Editing a minibinder against an AbiEi antitoxin

The target is a bacterial transcriptional regulator, the AbiEi antitoxin of a type IV toxin-antitoxin system.

Target sequence: MKTATKTALRIRKHIEAIPVGEPFTPTAFLGYGTRASVDQTLSRLAKAGWIERVTRGVFVRPEINRFVGKVMPEPLKVAETVAKTTGAVVQVHGAEAARRLELTTQVPTQSVFVTSGPSKRIRVGEMEIRLQHVCQRKLTLAGRPAGLALAAMWYLGKREVTPALVEKIRRKLGPSEFEMLKSATSSMPAWMSDAIFRSERMTVHV

Starting binder sequence: DAERRRDLFAVLRYASWILGGEARDRARRLIPALRRDERKFRRFERRFLRVYRRTRNAARLKRAAIIRLFRIFDE

Here is the predicted structure of the unmutated complex.
């Protein structure tokens, strides 16, 4: 039995409080010791099977499934964890956003996300996660349903984003989230805000 | 049982993250269909377990083996 250092014991306790399936990085533990000691501790815990290395610099306590064994974290969570180390934001690709809102039947063939950070590729087991850089404007409200709507509208473009399509979005979001969407008009091109304005005039005077 | 049901839906969600193309689309559509139709869920469960039992090391199934299992359910 190896005697753990005070740093290692504190890191273990912290990890036990992290939800199973939630990815984390060494930066979460820098309050307990130097970066080198934290890295060494996490490496030892991964070798011992306490945690799983998801990709370089990212770890998890994996969920165990009776049929498939260790289950890697959701790709979006991995992408968000990687981006967080540099303060970057992540959102699903607009094609996936449109699919989730049922605005298209087309299914994206890759795990592609958009980010305010640099474009990069992250390998997680047999899967590759691709991050594509986009300007911050396109990432407004990322993380909430209204942000999903913005991502979908940017992807679909001027021709597809009609007042009728916006009405579909309003029904999917509900009133509270649709008001949140409208609060972001300063981040929209005119064609997008016009479509929103026209959709409301249609519903009010029917 | 309730635990087996939960684990099977977790497999489907996991598969929807790693599958590509038409198989990914099918896995994503299958989840809500199975949630709202108990008879359909029981048919899926029975077929999945039949395939799982025939796989000698099914408890150690790799992600590629999951893809093959979902193709069987489309036939």
């Amino acid at each position: 039995m190896k005697t753990a250092t005070k740093t290692a014991l504190r890191i273990r306790k912290h990890i036990e409080a992290i939800p199973v399936g939630e990815p984390f990085t060494p930066t979460a533990f820098l309050g307990y010791g130097t970066r080198a000691s934290v890295d060494q501790t996490l490496s030892r815990l991964a070798k011992a099977g306490w945690i799983e290395r998801v990709t370089r610099g990212v770890f998890v306590r994996p969920e165990i499934n009776r049929f498939v064994g260790k289950v890697m974290p959701e790709p979006l969570k991995v992408a968000e964890t990687v981006a967080k180390t540099t303060g970057a934001v992540v959102q699903v690709h607009g094609a996936e956003a449109a699919r989730r809102l049922e605005l298209t039947t087309q299914v994206p063939t890759q795990s592609v996300f958009v980010t305010s950070g640099p474009s990069k590729r992250i390998r997680v087991g047999e899967m590759e996660i691709r991050l594509q850089h986009v300007c911050q404007r396109k990432l407004t409200l990322a993380g909430r349903p209204a942000g999903l709507a913005l991502a979908a509208m940017w992807y679909l473009g001027k021709r597809e984003v009609t007042p009728a399509l916006v009405e579909k979005i309003r029904r999917k979001l509900g009133p509270s989230e649709f008001e949140m969407l409208k609060s972001a008009t300063s981040s929209m091109p005119a064609w997008m805000s016009d479509a929103i304005f026209r959709s409301e005039r249609m519903t009010v005077h029917v | 049982d309730a635990e087996r049901r939960r684990d099977l839906f977790a497999v489907l969600r996991y598969a929807s993250w790693i599958l590509g193309g038409e198989a990914r689309d099918r896995a994503r559509r299958l989840i809500p269909a199975l949630r709202r139709d108990e008879r359909k869920f029981r048919r899926f469960e029975r077929r999945f377990l039949r395939v799982y039992r025939r796989t000698r090391n099914a408890a150690r199934l790799k992600r590629a083996a999951i893809i093959r299992l979902f193709r069987i359910f489309d036939e």

Every structure and every effect on binding described here is a computed prediction, not a measurement.

1. What happens when the binder has phenylalanine in place of Asp7, glycine in place of Arg24 and phenylalanine in place of Leu61? Asp7, in helix 1, forms a salt bridge with target Arg66, hydrogen-bonds to Asn65 and lies against Phe67. The other two only graze the target. Result: Predicted binding is far weaker, and the mutant cannot be placed reliably. Losing the salt bridge may contribute, but the edits cannot be separated. The starting binder remains the working design.

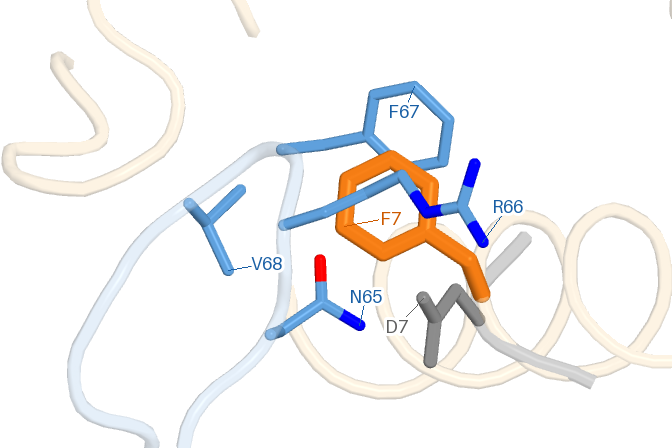
Phenylalanine (orange) in place of binder Asp7 (gray), overlaid on the earlier pose beside target Asn65, Arg66 and Phe67 (blue). In every panel, a dashed line is a polar contact in that particular model; the text follows the consensus of the predictions, so the two can differ.

2. What about glutamate in place of Arg4, methionine in place of Val11 and tyrosine in place of Ala59? Val11, in helix 1, rests against target Phe67 and Val68, while the other two brush Arg66 and Phe67. Result: Computed binding goes down sharply, leaving no trustworthy complex, and the edits are dropped. The larger methionine and tyrosine may crowd this target loop.

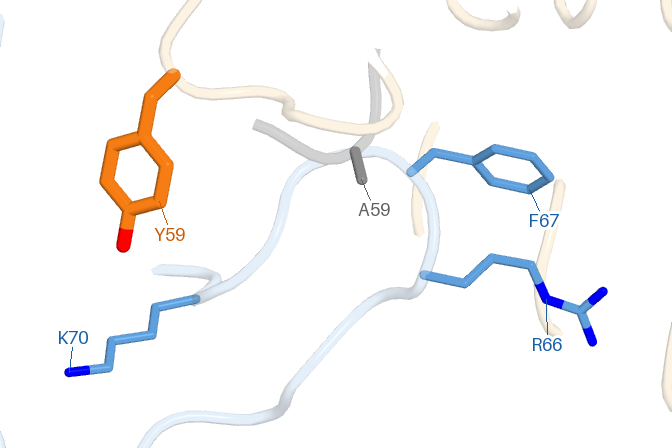
Tyrosine in place of binder Ala59, overlaid near target Arg66, Phe67 and Lys70.

3. How does the binder fare with lysine in place of Arg13, glutamate in place of Tyr14 and leucine in place of Gly20? In helix 1, Arg13 has no lasting partner and Tyr14 lies against target Val71 and Met72. Binder Gly20, in a loop, skims target Thr109. Result: Predicted binding is stronger, and this mutant becomes the working design. Glu14 keeps the Val71 contact and hydrogen-bonds to the backbone of target Met72. Leu20 grazes target Thr109 and Gln110, while Lys13 stays unengaged. A carboxylate suits an exposed backbone amide, so the new bond plausibly helps, though the credit belongs to all three edits together.

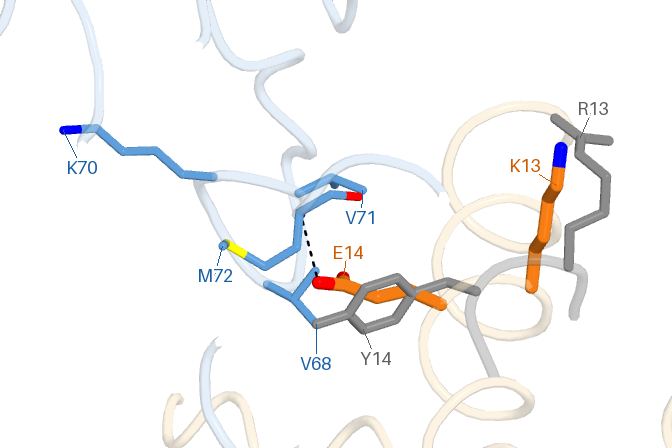
Glutamate in place of binder Tyr14 and lysine in place of Arg13, with target Val71 and Met72.

4. What follows from proline in place of Leu8, aspartate in place of Glu14 and serine in place of Gly21? Leu8 touches target Phe67, Glu14 bonds to target Met72, and Gly21 skirts target Val107 to Thr109. Result: The mutant is far inferior by the score, has no dependable position and is set aside. Proline may distort helix 1, and the shorter aspartate may not reach Met72.

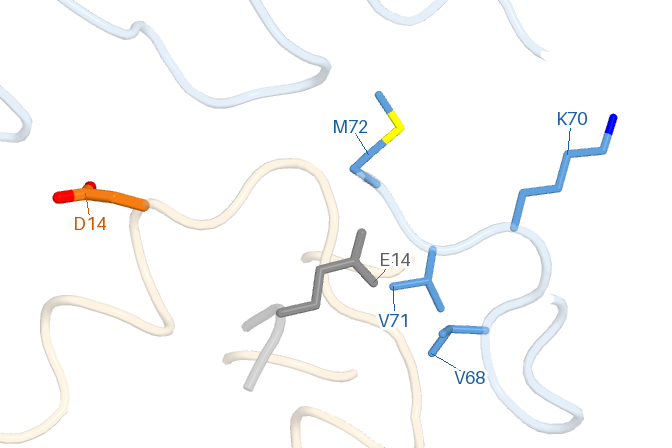
Aspartate in place of binder Glu14, overlaid near target Val71 and Met72.

5. What does threonine in place of Asp7 do alone? The aspartate nestles against target Asn65, Arg66 and Phe67, pairing its charge with the arginine. Result: The edit is predicted to impair binding severely, with no reliable placement, and is not kept. Threonine is uncharged and a poor helix former, so the lost salt bridge or a less stable helix could be responsible.

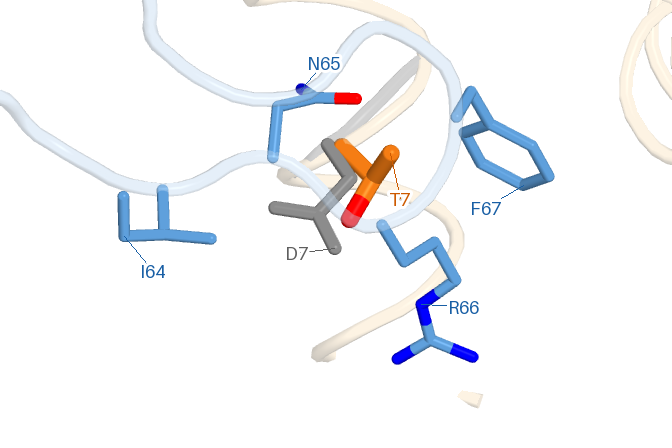
Threonine in place of binder Asp7, overlaid near target Asn65, Arg66 and Phe67.

6. What if the binder has lysine in place of Asp25, leucine in place of Arg28 and glutamate in place of Tyr52? In helix 2, Asp25 and Arg28 form salt bridges with target Arg99 and Glu96, respectively. Tyr52, in helix 3, touches target Phe67 and hydrogen-bonds to the Arg66 backbone. Result: Computed binding goes down steeply and the complex is uncertain, so the working design stands. Any edit could be responsible, since together they remove the charges behind both bridges and an aromatic ring.

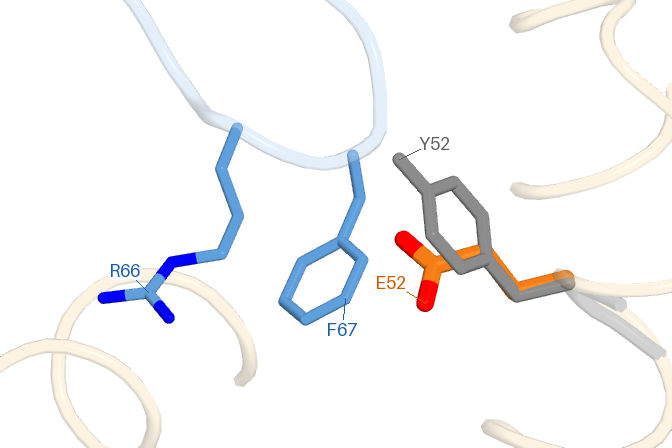
Glutamate in place of binder Tyr52, overlaid near target Arg66 and Phe67.

7. How about isoleucine in place of Glu14, leucine in place of Glu22 and methionine in place of Asp25? Glu14 bonds to target Met72, Glu22 brushes target Val107, and Asp25 touches Val107 while pairing with target Arg99. Result: Predicted binding is much weaker, no convincing arrangement emerges, and the edits are discarded. Nonpolar side chains probably cannot make up for the acids' hydrogen bond and salt bridge.

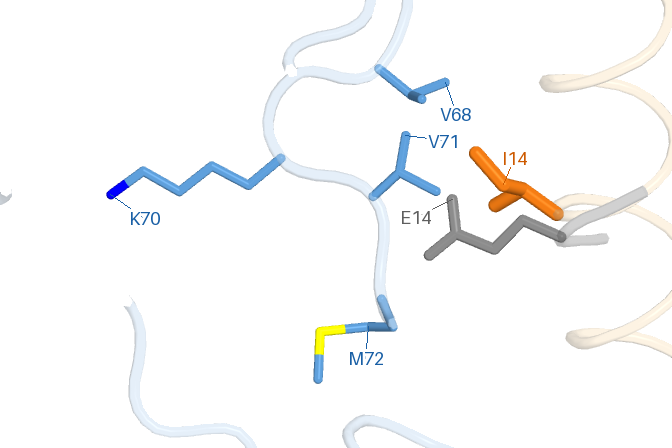
Isoleucine in place of binder Glu14, overlaid near target Val71 and Met72.

8. What comes of aspartate in place of both Glu3 and Arg4, with valine in place of Lys62? Glu3 forms a salt bridge with target Arg66, and Arg4 sits near that same positive charge while touching target Phe67. Lys62, in helix 4, leans on target Val68. Result: By the score this mutant is greatly inferior, with its position unresolved, and it is left behind. Extra negative charge near Arg66 seems insufficient, perhaps because all three side chains lose reach.

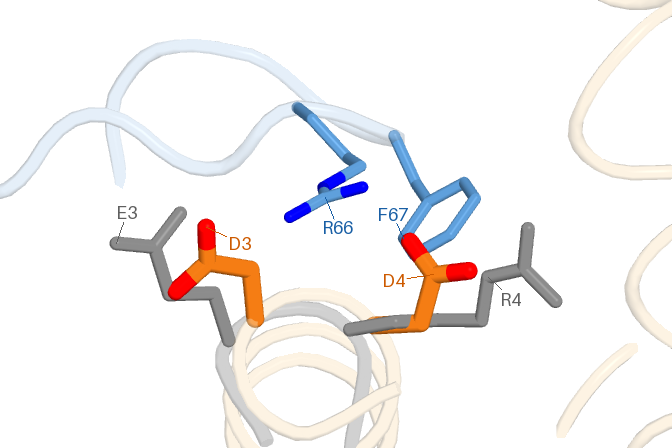
Aspartate in place of binder Glu3 and Arg4, overlaid near target Arg66 and Phe67.

9. What is the effect of tyrosine in place of Trp17? This helix 1 tryptophan lies across target Pro73, Glu74 and Pro75. Result: Computed binding goes up greatly, making this the working design. Tyr17 touches the same residues. Binder Ile18 now meets target Met127, and binder Leu20 meets target Pro108. Binder Arg28 loses its bridge to target Glu96, and Arg24 replaces it beside the like-charged target Arg99. The smaller ring may let its neighbors settle closer while still offering the prolines an aromatic face.

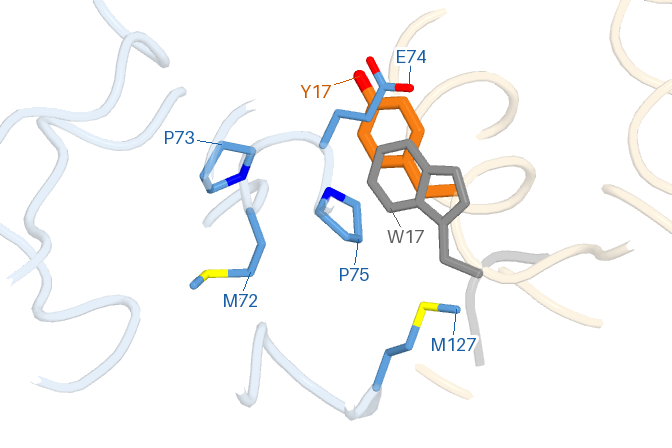
Tyrosine in place of binder Trp17, with target Pro73, Glu74, Pro75 and Met127.

10. What happens with tyrosine in place of Glu14, restoring the starting residue? The glutamate touches target Val71 and bonds to the Met72 backbone. Result: Predicted binding is far weaker, without a credible placement, so Glu14 stays. This single edit suggests that the hydrogen bond matters. The starting binder does accommodate Tyr14, however, so the size of the penalty may depend on the surrounding edits.

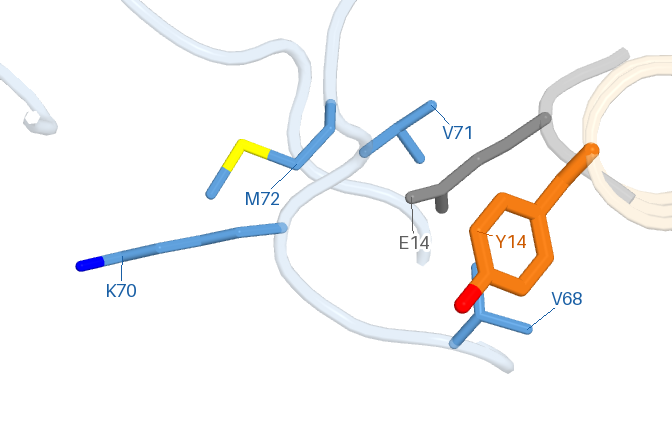
Tyrosine in place of binder Glu14, with target Val71 and Met72.

11. How does glycine in place of Ile18 play out? The isoleucine, late in helix 1, rests against target Met127. Result: The mutant is far inferior by the score and cannot be positioned with confidence, so Ile18 is retained. Glycine removes a hydrophobic contact and may also loosen the helix.

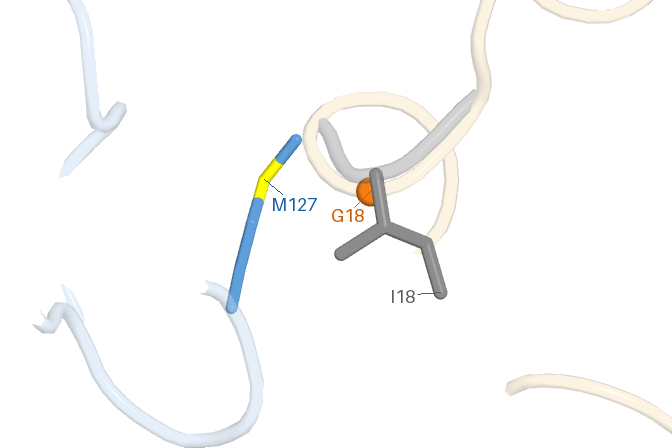
Glycine in place of binder Ile18, overlaid near target Met127.

12. What about leucine in place of Lys62? In the working design, this lysine now forms a salt bridge with target Glu126. Result: The edit is predicted to impair binding heavily, leaves the complex in doubt and is rejected. Leucine cannot pair with an acid, so helix 4 probably loses an anchor.

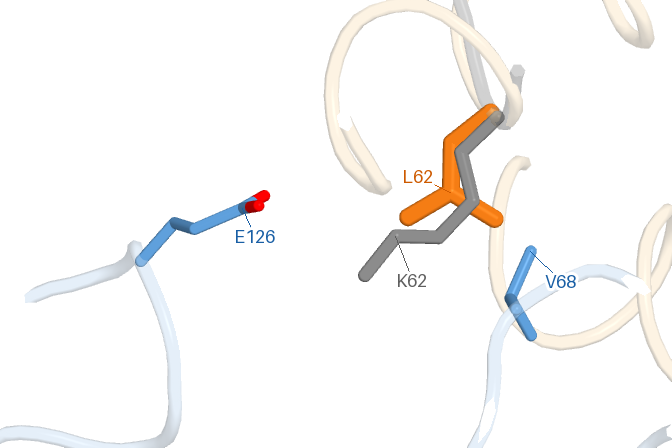
Leucine in place of binder Lys62, overlaid near target Val68 and Glu126.

13. What does glutamine in place of Glu22 do? This helix 2 glutamate makes only glancing contact with target Arg99. Result: Computed binding goes down a long way, and Glu22 stays. Gln22 has no consistent partner. Binder Lys13, Arg24 and Asp25 gain contacts with target Glu74, Ser111 and Val107, respectively, but binder Tyr17 and Leu20 lose target Pro73 and Pro108. Longer-range attraction to Arg99 may matter, though the contacts do not clearly explain so large a loss.

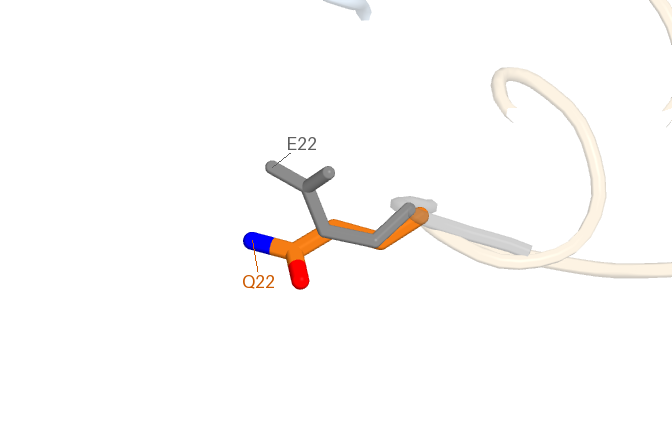
Glutamine in place of binder Glu22, with the old binder overlaid on the new pose.

14. What follows from glutamine in place of both Asp7 and Val11, with arginine in place of Tyr17? Asp7 pairs with target Arg66, Val11 touches target Phe67 and Val68, and Tyr17 covers target Pro73 to Pro75. Result: Predicted binding is much weaker, with no settled arrangement, and the working design is unchanged. Helix 1 gives up a charge, a nonpolar side chain and a ring at once, and any of these losses could matter.

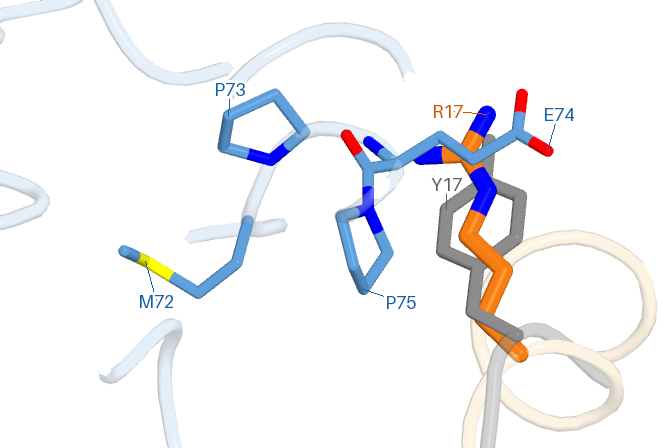
Arginine in place of binder Tyr17, overlaid near target Pro73, Glu74 and Pro75.

15. How does the binder respond to glutamate in place of Gly21? This loop glycine lightly contacts target Glu96, Arg99 and Pro108. Result: Far inferior by the score and lacking a reliable position, the mutant is dropped. The turn may need glycine's small size or flexibility, which would also fit the earlier mutant carrying serine here.

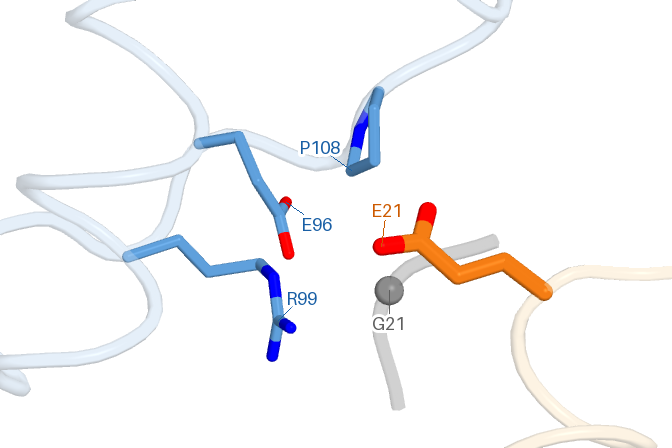
Glutamate in place of binder Gly21, overlaid near target Glu96, Arg99 and Pro108.

The best design is mutant 9, with far stronger predicted binding than the start and a confidently modelled interface. It carries lysine in place of Arg13, glutamate in place of Tyr14, tyrosine in place of Trp17 and leucine in place of Gly20.

Final binder sequence: DAERRRDLFAVLKEASYILLGEARDRARRLIPALRRDERKFRRFERRFLRVYRRTRNAARLKRAAIIRLFRIFDE

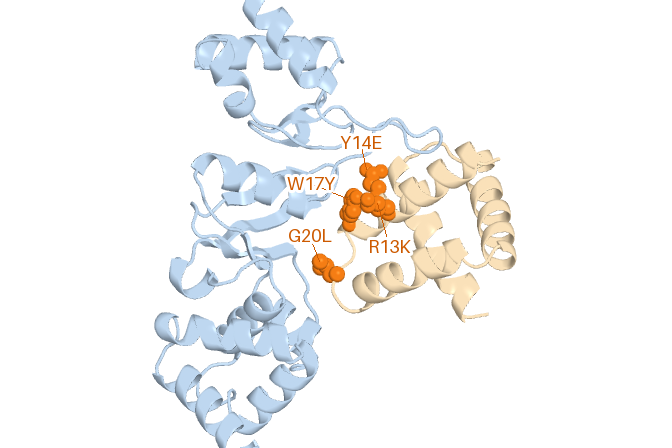
The final complex, with the target pale blue, the binder pale orange and side chains that differ from the start as orange spheres.

The predictions favor a binder whose first helix follows the target from Asn65 to Pro75. That helix does best with aspartate at 7 for target Arg66, glutamate at 14 for the Met72 backbone, tyrosine at 17 for the prolines and hydrophobic isoleucine at 18 for Met127. Binder Leu8, Val11, Phe48, Leu49 and Tyr52 give target Phe67 a largely nonpolar cradle, though none is tested alone. Elsewhere on the binder, the predictions favor glycine at 21, an acid at 22 and lysine at 62 opposite target Glu126. They disfavor neutralizing positions 7, 14, 22 or 62, stripping the side chain from 18, or adding bulk at 21.